# Fitting a minibinder to a cyanobacterial protein

A methionine, with its long, flexible, sulfur-bearing side chain, sits on a strand in the site we are studying, with helices and loops nearby. It belongs to our target, a putative restriction endonuclease domain-containing protein from Cyanophyceae.

Target sequence: MAFWGCHVLKCKVLLRDSTFLIFKVLEREIERLQLDWQVMPATVGIRTDKAKSRIPNLMILTAEQCQEIRNMTTAVIEFPPLLVVEIVSPGNADDDYRYKRSEYAVRGIPEYWIIDPMSLKISVLTLISGFYELAEFNQEDRIISVTFPDLKLTPQMVFE

Starting minibinder, 78 residues: DPEEEELNSFLEDLIDDGAKSVEEVLERLREKVDDVEVLVSFREGNIKRAFALINDKFKLYLVYDADDKDWEMMFFER

All structures and binding outcomes here come from computation, and none is measured. Each design is made from the best one so far, called the template, and is compared with it.

## Helix 1 and the first two strands

What happens if we change the binder's glutamate 4 to histidine in helix 1, glutamate 37 to lysine in strand 1 and phenylalanine 51 to valine in strand 2?

Result: The design scores below the starting sequence, which remains the template. The mutations remove negative charge and an aromatic ring, but neither binder can be placed reliably on the target, so contacts cannot explain the difference.

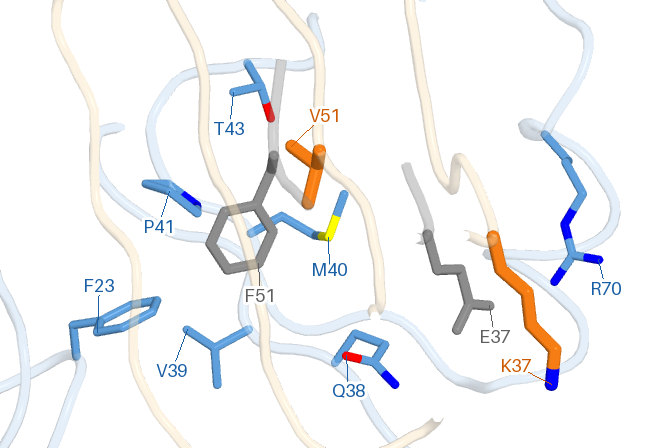
Binder phenylalanine 51 to valine and glutamate 37 to lysine, with old side chains gray, new ones orange and target residues, including Phe23, Met40 and Arg70, blue. Here and below, any dashes link polar atoms that lie close in one sampled model; the text counts only contacts that most of the models share.

What about leucine 39 to methionine, in strand 1?

Result: The mutation is predicted to be tolerated, with no real gain, and is not kept. One hydrophobic side chain replaces another of similar size, and the binder's placement stays uncertain.

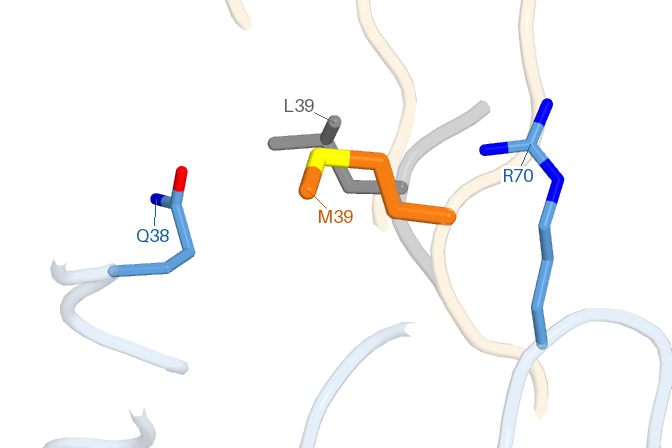
Binder leucine 39 to methionine, beside target Gln38 and Arg70.

Suppose we combine asparagine 8 to glutamate in helix 1 with glutamate 37 to aspartate and valine 38 to isoleucine in strand 1?

Result: The calculation favors this design, and it becomes the template. The binder now has a credible position on the target. Its Asp37 forms a salt bridge with target Arg70, its Ile38 grazes the same arginine, and its Glu8 makes no lasting contact. The charge pair is a tempting explanation, but the three mutations arrive together and none can take the credit alone.

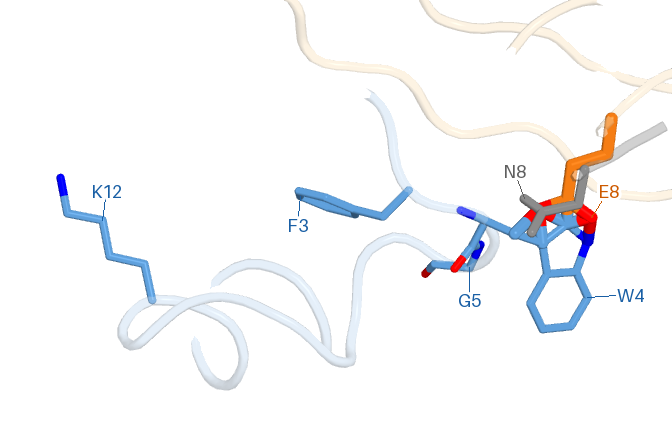
Binder asparagine 8 to glutamate, with target Phe3, Trp4 and Lys12.

How does the template respond to aspartate 37 to arginine and leucine 39 to proline in strand 1, plus arginine 49 to valine in strand 2?

Result: The design scores far below the template and is dropped. It no longer docks convincingly. Arginine at 37 would face target Arg70 with a like charge, and valine cannot make the hydrogen bond from binder Arg49 to the backbone of target Ala42. Binder Leu39 only brushes target Gln38 and Arg70, but proline there may distort the strand. Any of these could contribute.

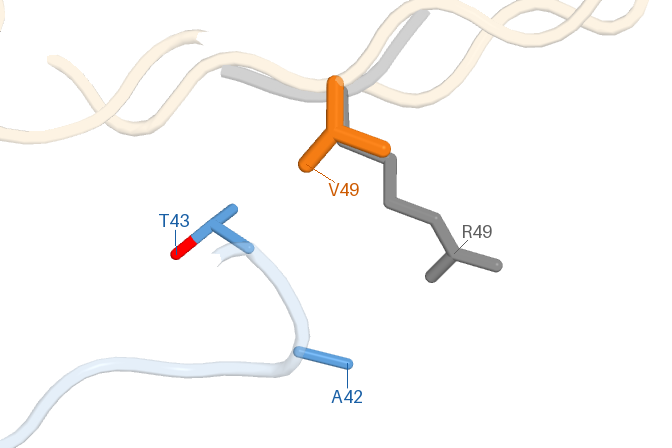
Binder arginine 49 to valine, laid onto the template's pose beside target Ala42 and Thr43.

## Across the sheet

On strand 3, what do you expect from lysine 59 to phenylalanine?

Result: The modelled interface improves, and Phe59 is carried forward. The binder's lysine lies against target Glu27 and forms a salt bridge with it. The phenylalanine instead rests on target Phe23 and Gln38, and the binder shifts. Burying a ring against another ring is probably worth more here than a charge pair that must compete with water.

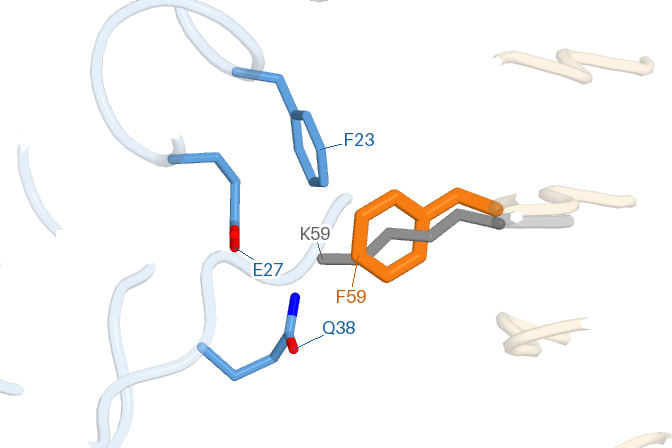
Binder lysine 59 to phenylalanine, among target Phe23, Glu27 and Gln38.

What follows from aspartate 37 to proline in strand 1 and arginine 49 to proline in strand 2?

Result: The pair is predicted to be severely damaging, and the template stands. No reliable placement remains. Proline can reproduce neither the salt bridge to target Arg70 nor the hydrogen bond to target Ala42. It also lacks the backbone NH that strands use to pair, so the binder's own sheet may suffer.

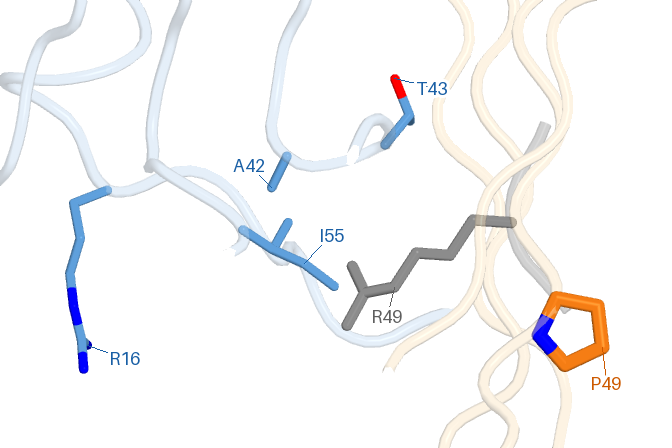
Binder arginine 49 to proline, with target Ala42, Thr43 and Ile55.

What if we change lysine 48 to leucine in strand 2, methionine 74 to arginine in strand 4 and arginine 78 to phenylalanine at the chain's end?

Result: The calculation strongly disfavors the design, and we set it aside. Its position on the target becomes uncertain. In the template, binder Lys48 only skims target Thr73 and binder Arg78 has no stable partner, whereas binder Met74 lies on target Phe20. Putting a charge against that ring is a plausible cause, though it is not tested alone.

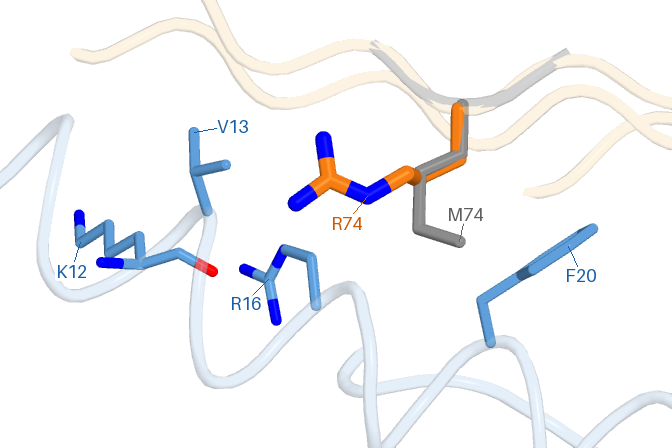
Binder methionine 74 to arginine, laid onto the template's pose near target Arg16 and Phe20.

Staying on strand 4, how does aspartate 70 to phenylalanine fare?

Result: The modelled interface deteriorates, so Asp70 stays. The aspartate lightly touches target Leu9, while the ring settles on target His7 and the binder moves. Strand 1 loses out: binder Val40 leaves target Val44, binder Phe42 leaves target Ile55, and binder Ser41 loses its backbone hydrogen bond with target Ala75. The new contact seems to cost more elsewhere than it earns locally.

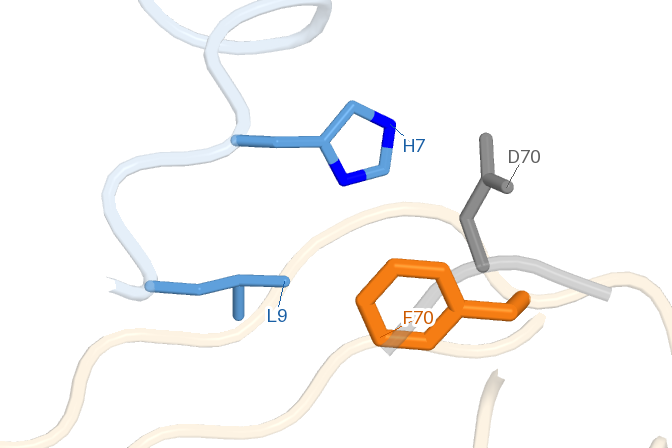
Binder aspartate 70 to phenylalanine, near target His7 and Leu9.

## The middle of the binding face

What happens with phenylalanine 42 to glycine in strand 1, together with phenylalanine 59 to lysine in strand 3?

Result: This design scores below the template and is not kept. Binder Phe42 covers target Thr43, Ile55, Thr74 and Ala75, whereas glycine makes only glancing contact in that area. Binder Lys59 returns to target Glu27, giving up Phe23 and Gln38. Some packing appears elsewhere, but binder Arg43 loses its backbone hydrogen bond to target Thr74. Undoing the earlier gain at 59 could explain the decline, so we learn little about position 42.

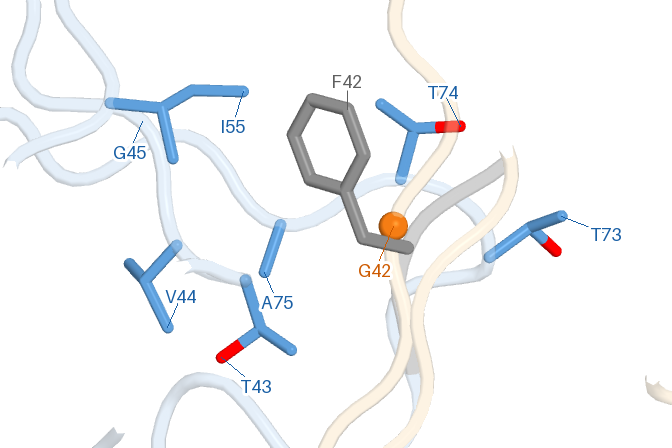
Binder phenylalanine 42 to glycine, with target Thr43, Ile55, Thr74 and Ala75.

What does one extra carbon do, in valine 40 to isoleucine on strand 1?

Result: The mutation is disfavored by the calculation, and Val40 remains. Both side chains nestle among target Met40, Thr43, Val44 and Ile69. With isoleucine, however, the binder shifts and loses backbone hydrogen bonds to target Thr74 and Ala75, along with its contact with target Ile55. The pocket appears to be sized for valine, so extra bulk may push the strand away.

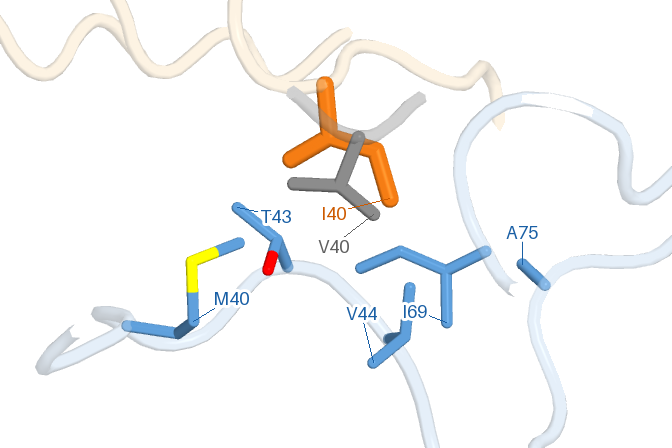
Binder valine 40 to isoleucine, among target Met40, Thr43, Val44 and Ile69.

And phenylalanine 59 to isoleucine, on strand 3?

Result: The modelled interface deteriorates sharply, so we keep Phe59. Isoleucine still reaches target Phe23 but loses Gln38. Binder Phe51 picks up target Gln38 and binder Met74 picks up target Phe23, yet strand 1 loses its backbone bonds to target Thr74 and Ala75. With both lysine and isoleucine scoring below phenylalanine, the ring's flat shape and reach probably matter beyond simple hydrophobicity.

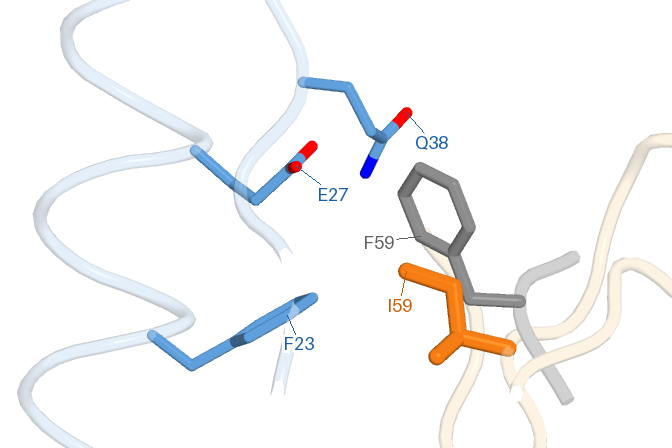
Binder phenylalanine 59 to isoleucine, beside target Phe23, Glu27 and Gln38.

Back on strand 1, what comes of arginine 43 to asparagine?

Result: The design scores about level with the template, which is unchanged. Either residue bonds to target Thr74 through its own backbone, which may be why the side chain matters little. Asparagine adds a hydrogen bond to the backbone of target Thr73, while binder Phe76 loses contact with target Lys24.

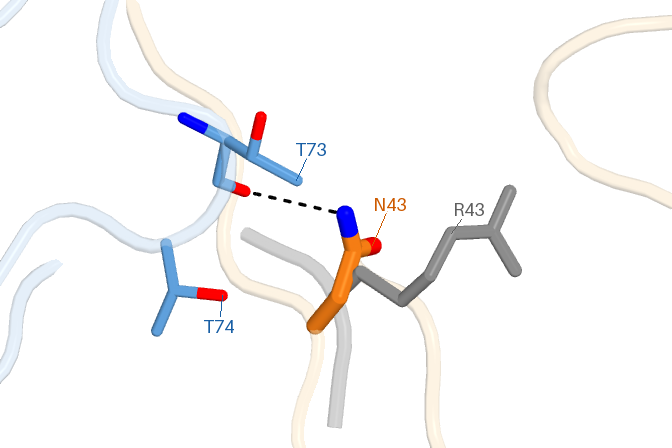
Binder arginine 43 to asparagine, next to target Thr73 and Thr74.

What would you predict for phenylalanine 51 to asparagine, on strand 2?

Result: The mutation is predicted to be highly damaging and is discarded. Binder Phe51 sits against target Phe23, Met40 and Pro41, and with asparagine no dependable binding position is found. A small polar amide presumably cannot cover this nonpolar patch, and it would give up hydrogen bonds to water for little in return.

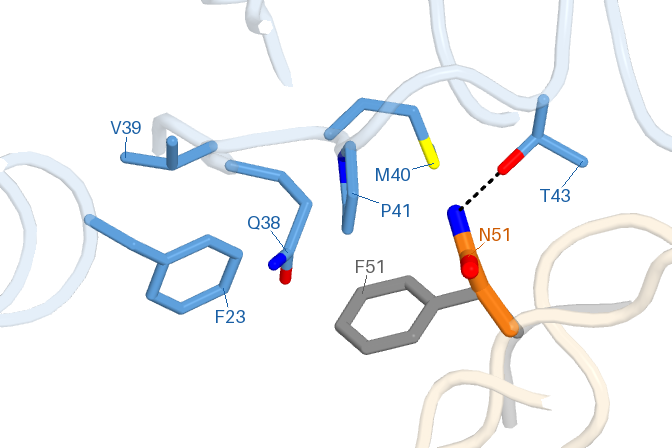
Binder phenylalanine 51 to asparagine, with target Phe23, Met40 and Pro41.

## Strand 1, strand 4 and their surroundings

How about arginine 43 to leucine in strand 1, arginine 49 to serine in strand 2 and arginine 78 to tyrosine at the chain's end?

Result: Together they are predicted to be tolerated, without a gain, and the template stays. Binder Leu43 keeps the backbone bond to target Thr74, binder Ser49 loses arginine's bond to target Ala42, and binder Tyr78 just reaches target Glu31. Strand 1 shifts, pairing with the backbone of target Asn71 and Met72 in place of Ala75, and binder Phe76 leaves target Phe20. Gains and losses seem to cancel.

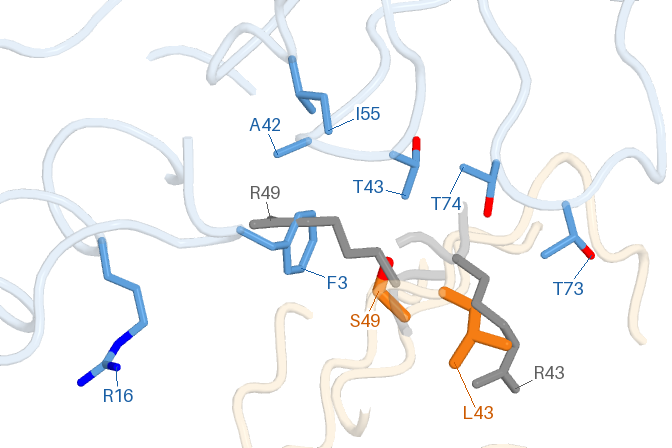
Binder arginine 49 to serine and arginine 43 to leucine, with target Ala42, Thr43, Thr73 and Thr74.

What do we get from aspartate 37 to glutamate in strand 1, with glutamate 72 to aspartate and methionine 73 to tyrosine in strand 4?

Result: The calculation disfavors the design, and none of it is kept. The binder moves, and the salt bridge with target Arg70 fades to a faint contact. Binder residue 72 trades a light touch on target Lys12 for one on His7, and binder residue 73 has no steady partner either way. The length of the acid at 37 may matter as well as its charge, though this design does not isolate it.

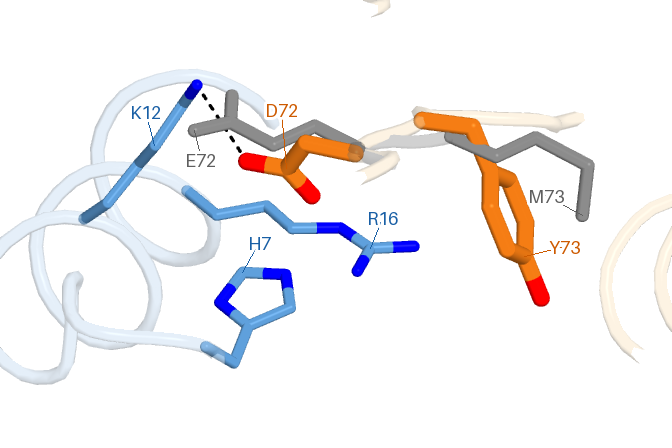
Binder glutamate 72 to aspartate and methionine 73 to tyrosine, with target His7, Lys12 and Arg16.

Suppose we try leucine 39 to tyrosine in strand 1, alanine 50 to glycine in strand 2 and aspartate 70 to leucine in strand 4?

Result: The design scores below the template and is left behind. Binder Leu39 leans on target Gln38, whereas the tyrosine lies against target Met40 and Cys66 and pairs its backbone with Asn71. Binder residue 50 still skims target Thr43, and residue 70 loses its slight contact with target Leu9. The shifted binder gives up hydrogen bonds to target Ala42, Thr74 and Ala75, which may outweigh the gains. Glycine may also loosen the sheet.

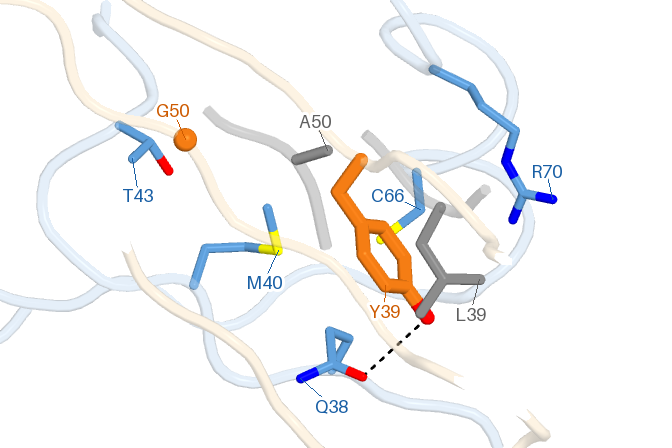
Binder leucine 39 to tyrosine and alanine 50 to glycine, with target Gln38, Met40, Thr43 and Cys66.

What is the effect of phenylalanine 42 to alanine in strand 1 and phenylalanine 76 to valine in strand 4?

Result: The modelled interface improves greatly, and this design becomes the template. Both side chains actually touch less. Binder Ala42 keeps target Thr43 but releases Ile55, Thr74 and Ala75, while binder Val76 keeps target Lys24 but releases Phe20 and Phe23.

The binder also resettles. Its Leu39 pairs backbone to backbone with target Asn71, and its Ser41 pairs with target Met72 in place of Ala75 and hydrogen-bonds to Thr73. Binder Arg49 loses its bond to target Ala42 and its contact with Thr43. Less bulk may let strand 1 lie more snugly along the target loop. Yet similar pairing appears without benefit when the three arginines are replaced, so it cannot be the whole explanation, and neither mutation is tested alone.

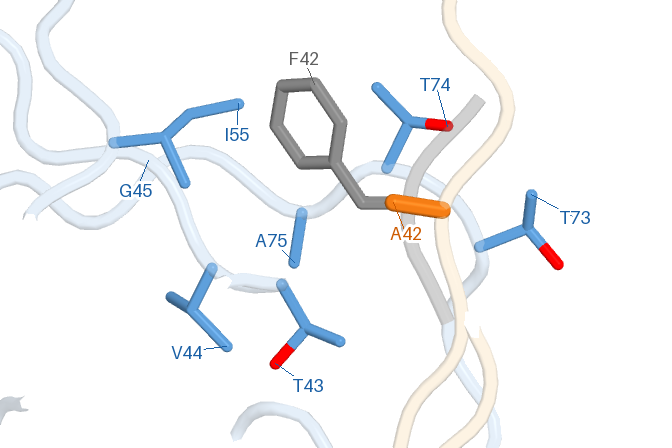
Binder phenylalanine 42 to alanine, with target Thr43, Ile55, Thr74 and Ala75.

## The whole interface

This design is the best overall, scoring far above the start with a confidently predicted interface. It carries asparagine 8 to glutamate, glutamate 37 to aspartate, valine 38 to isoleucine, phenylalanine 42 to alanine, lysine 59 to phenylalanine and phenylalanine 76 to valine.

Final sequence: DPEEEELESFLEDLIDDGAKSVEEVLERLREKVDDVDILVSAREGNIKRAFALINDKFFLYLVYDADDKDWEMMFVER

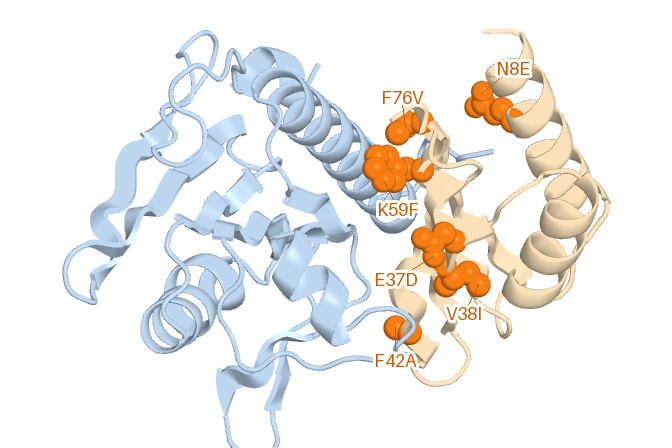
The whole final complex, with the target pale blue, the binder pale orange and side chains that differ from the start as orange spheres.

So what does this target want? The predictions favor a binder whose strand 1 runs along the target loop from Arg70 to Thr74, held by backbone hydrogen bonds from binder positions 39, 41 and 43. The side chain at 43 can vary. On the same strand, they favor a short acid at 37 facing target Arg70, and valine at 40 in the pocket of target Met40, Thr43, Val44 and Ile69.

Across the sheet, they favor aromatic rings at binder positions 51 and 59, covering target Phe23 and the neighboring strand. Binder Tyr61 and Met74 extend that cover to target Phe20, though neither is tested alone. Smaller side chains at binder positions 42 and 76 are favored as a pair.

The predictions disfavor a small polar residue at binder position 51, loss of the ring at 59, and added bulk at 40 or 70. On the less direct evidence of combined mutations, they also argue against prolines in the strands and positive charge at 37 or 74. A larger side chain is favored only when the rest of the binder can still sit well on the target.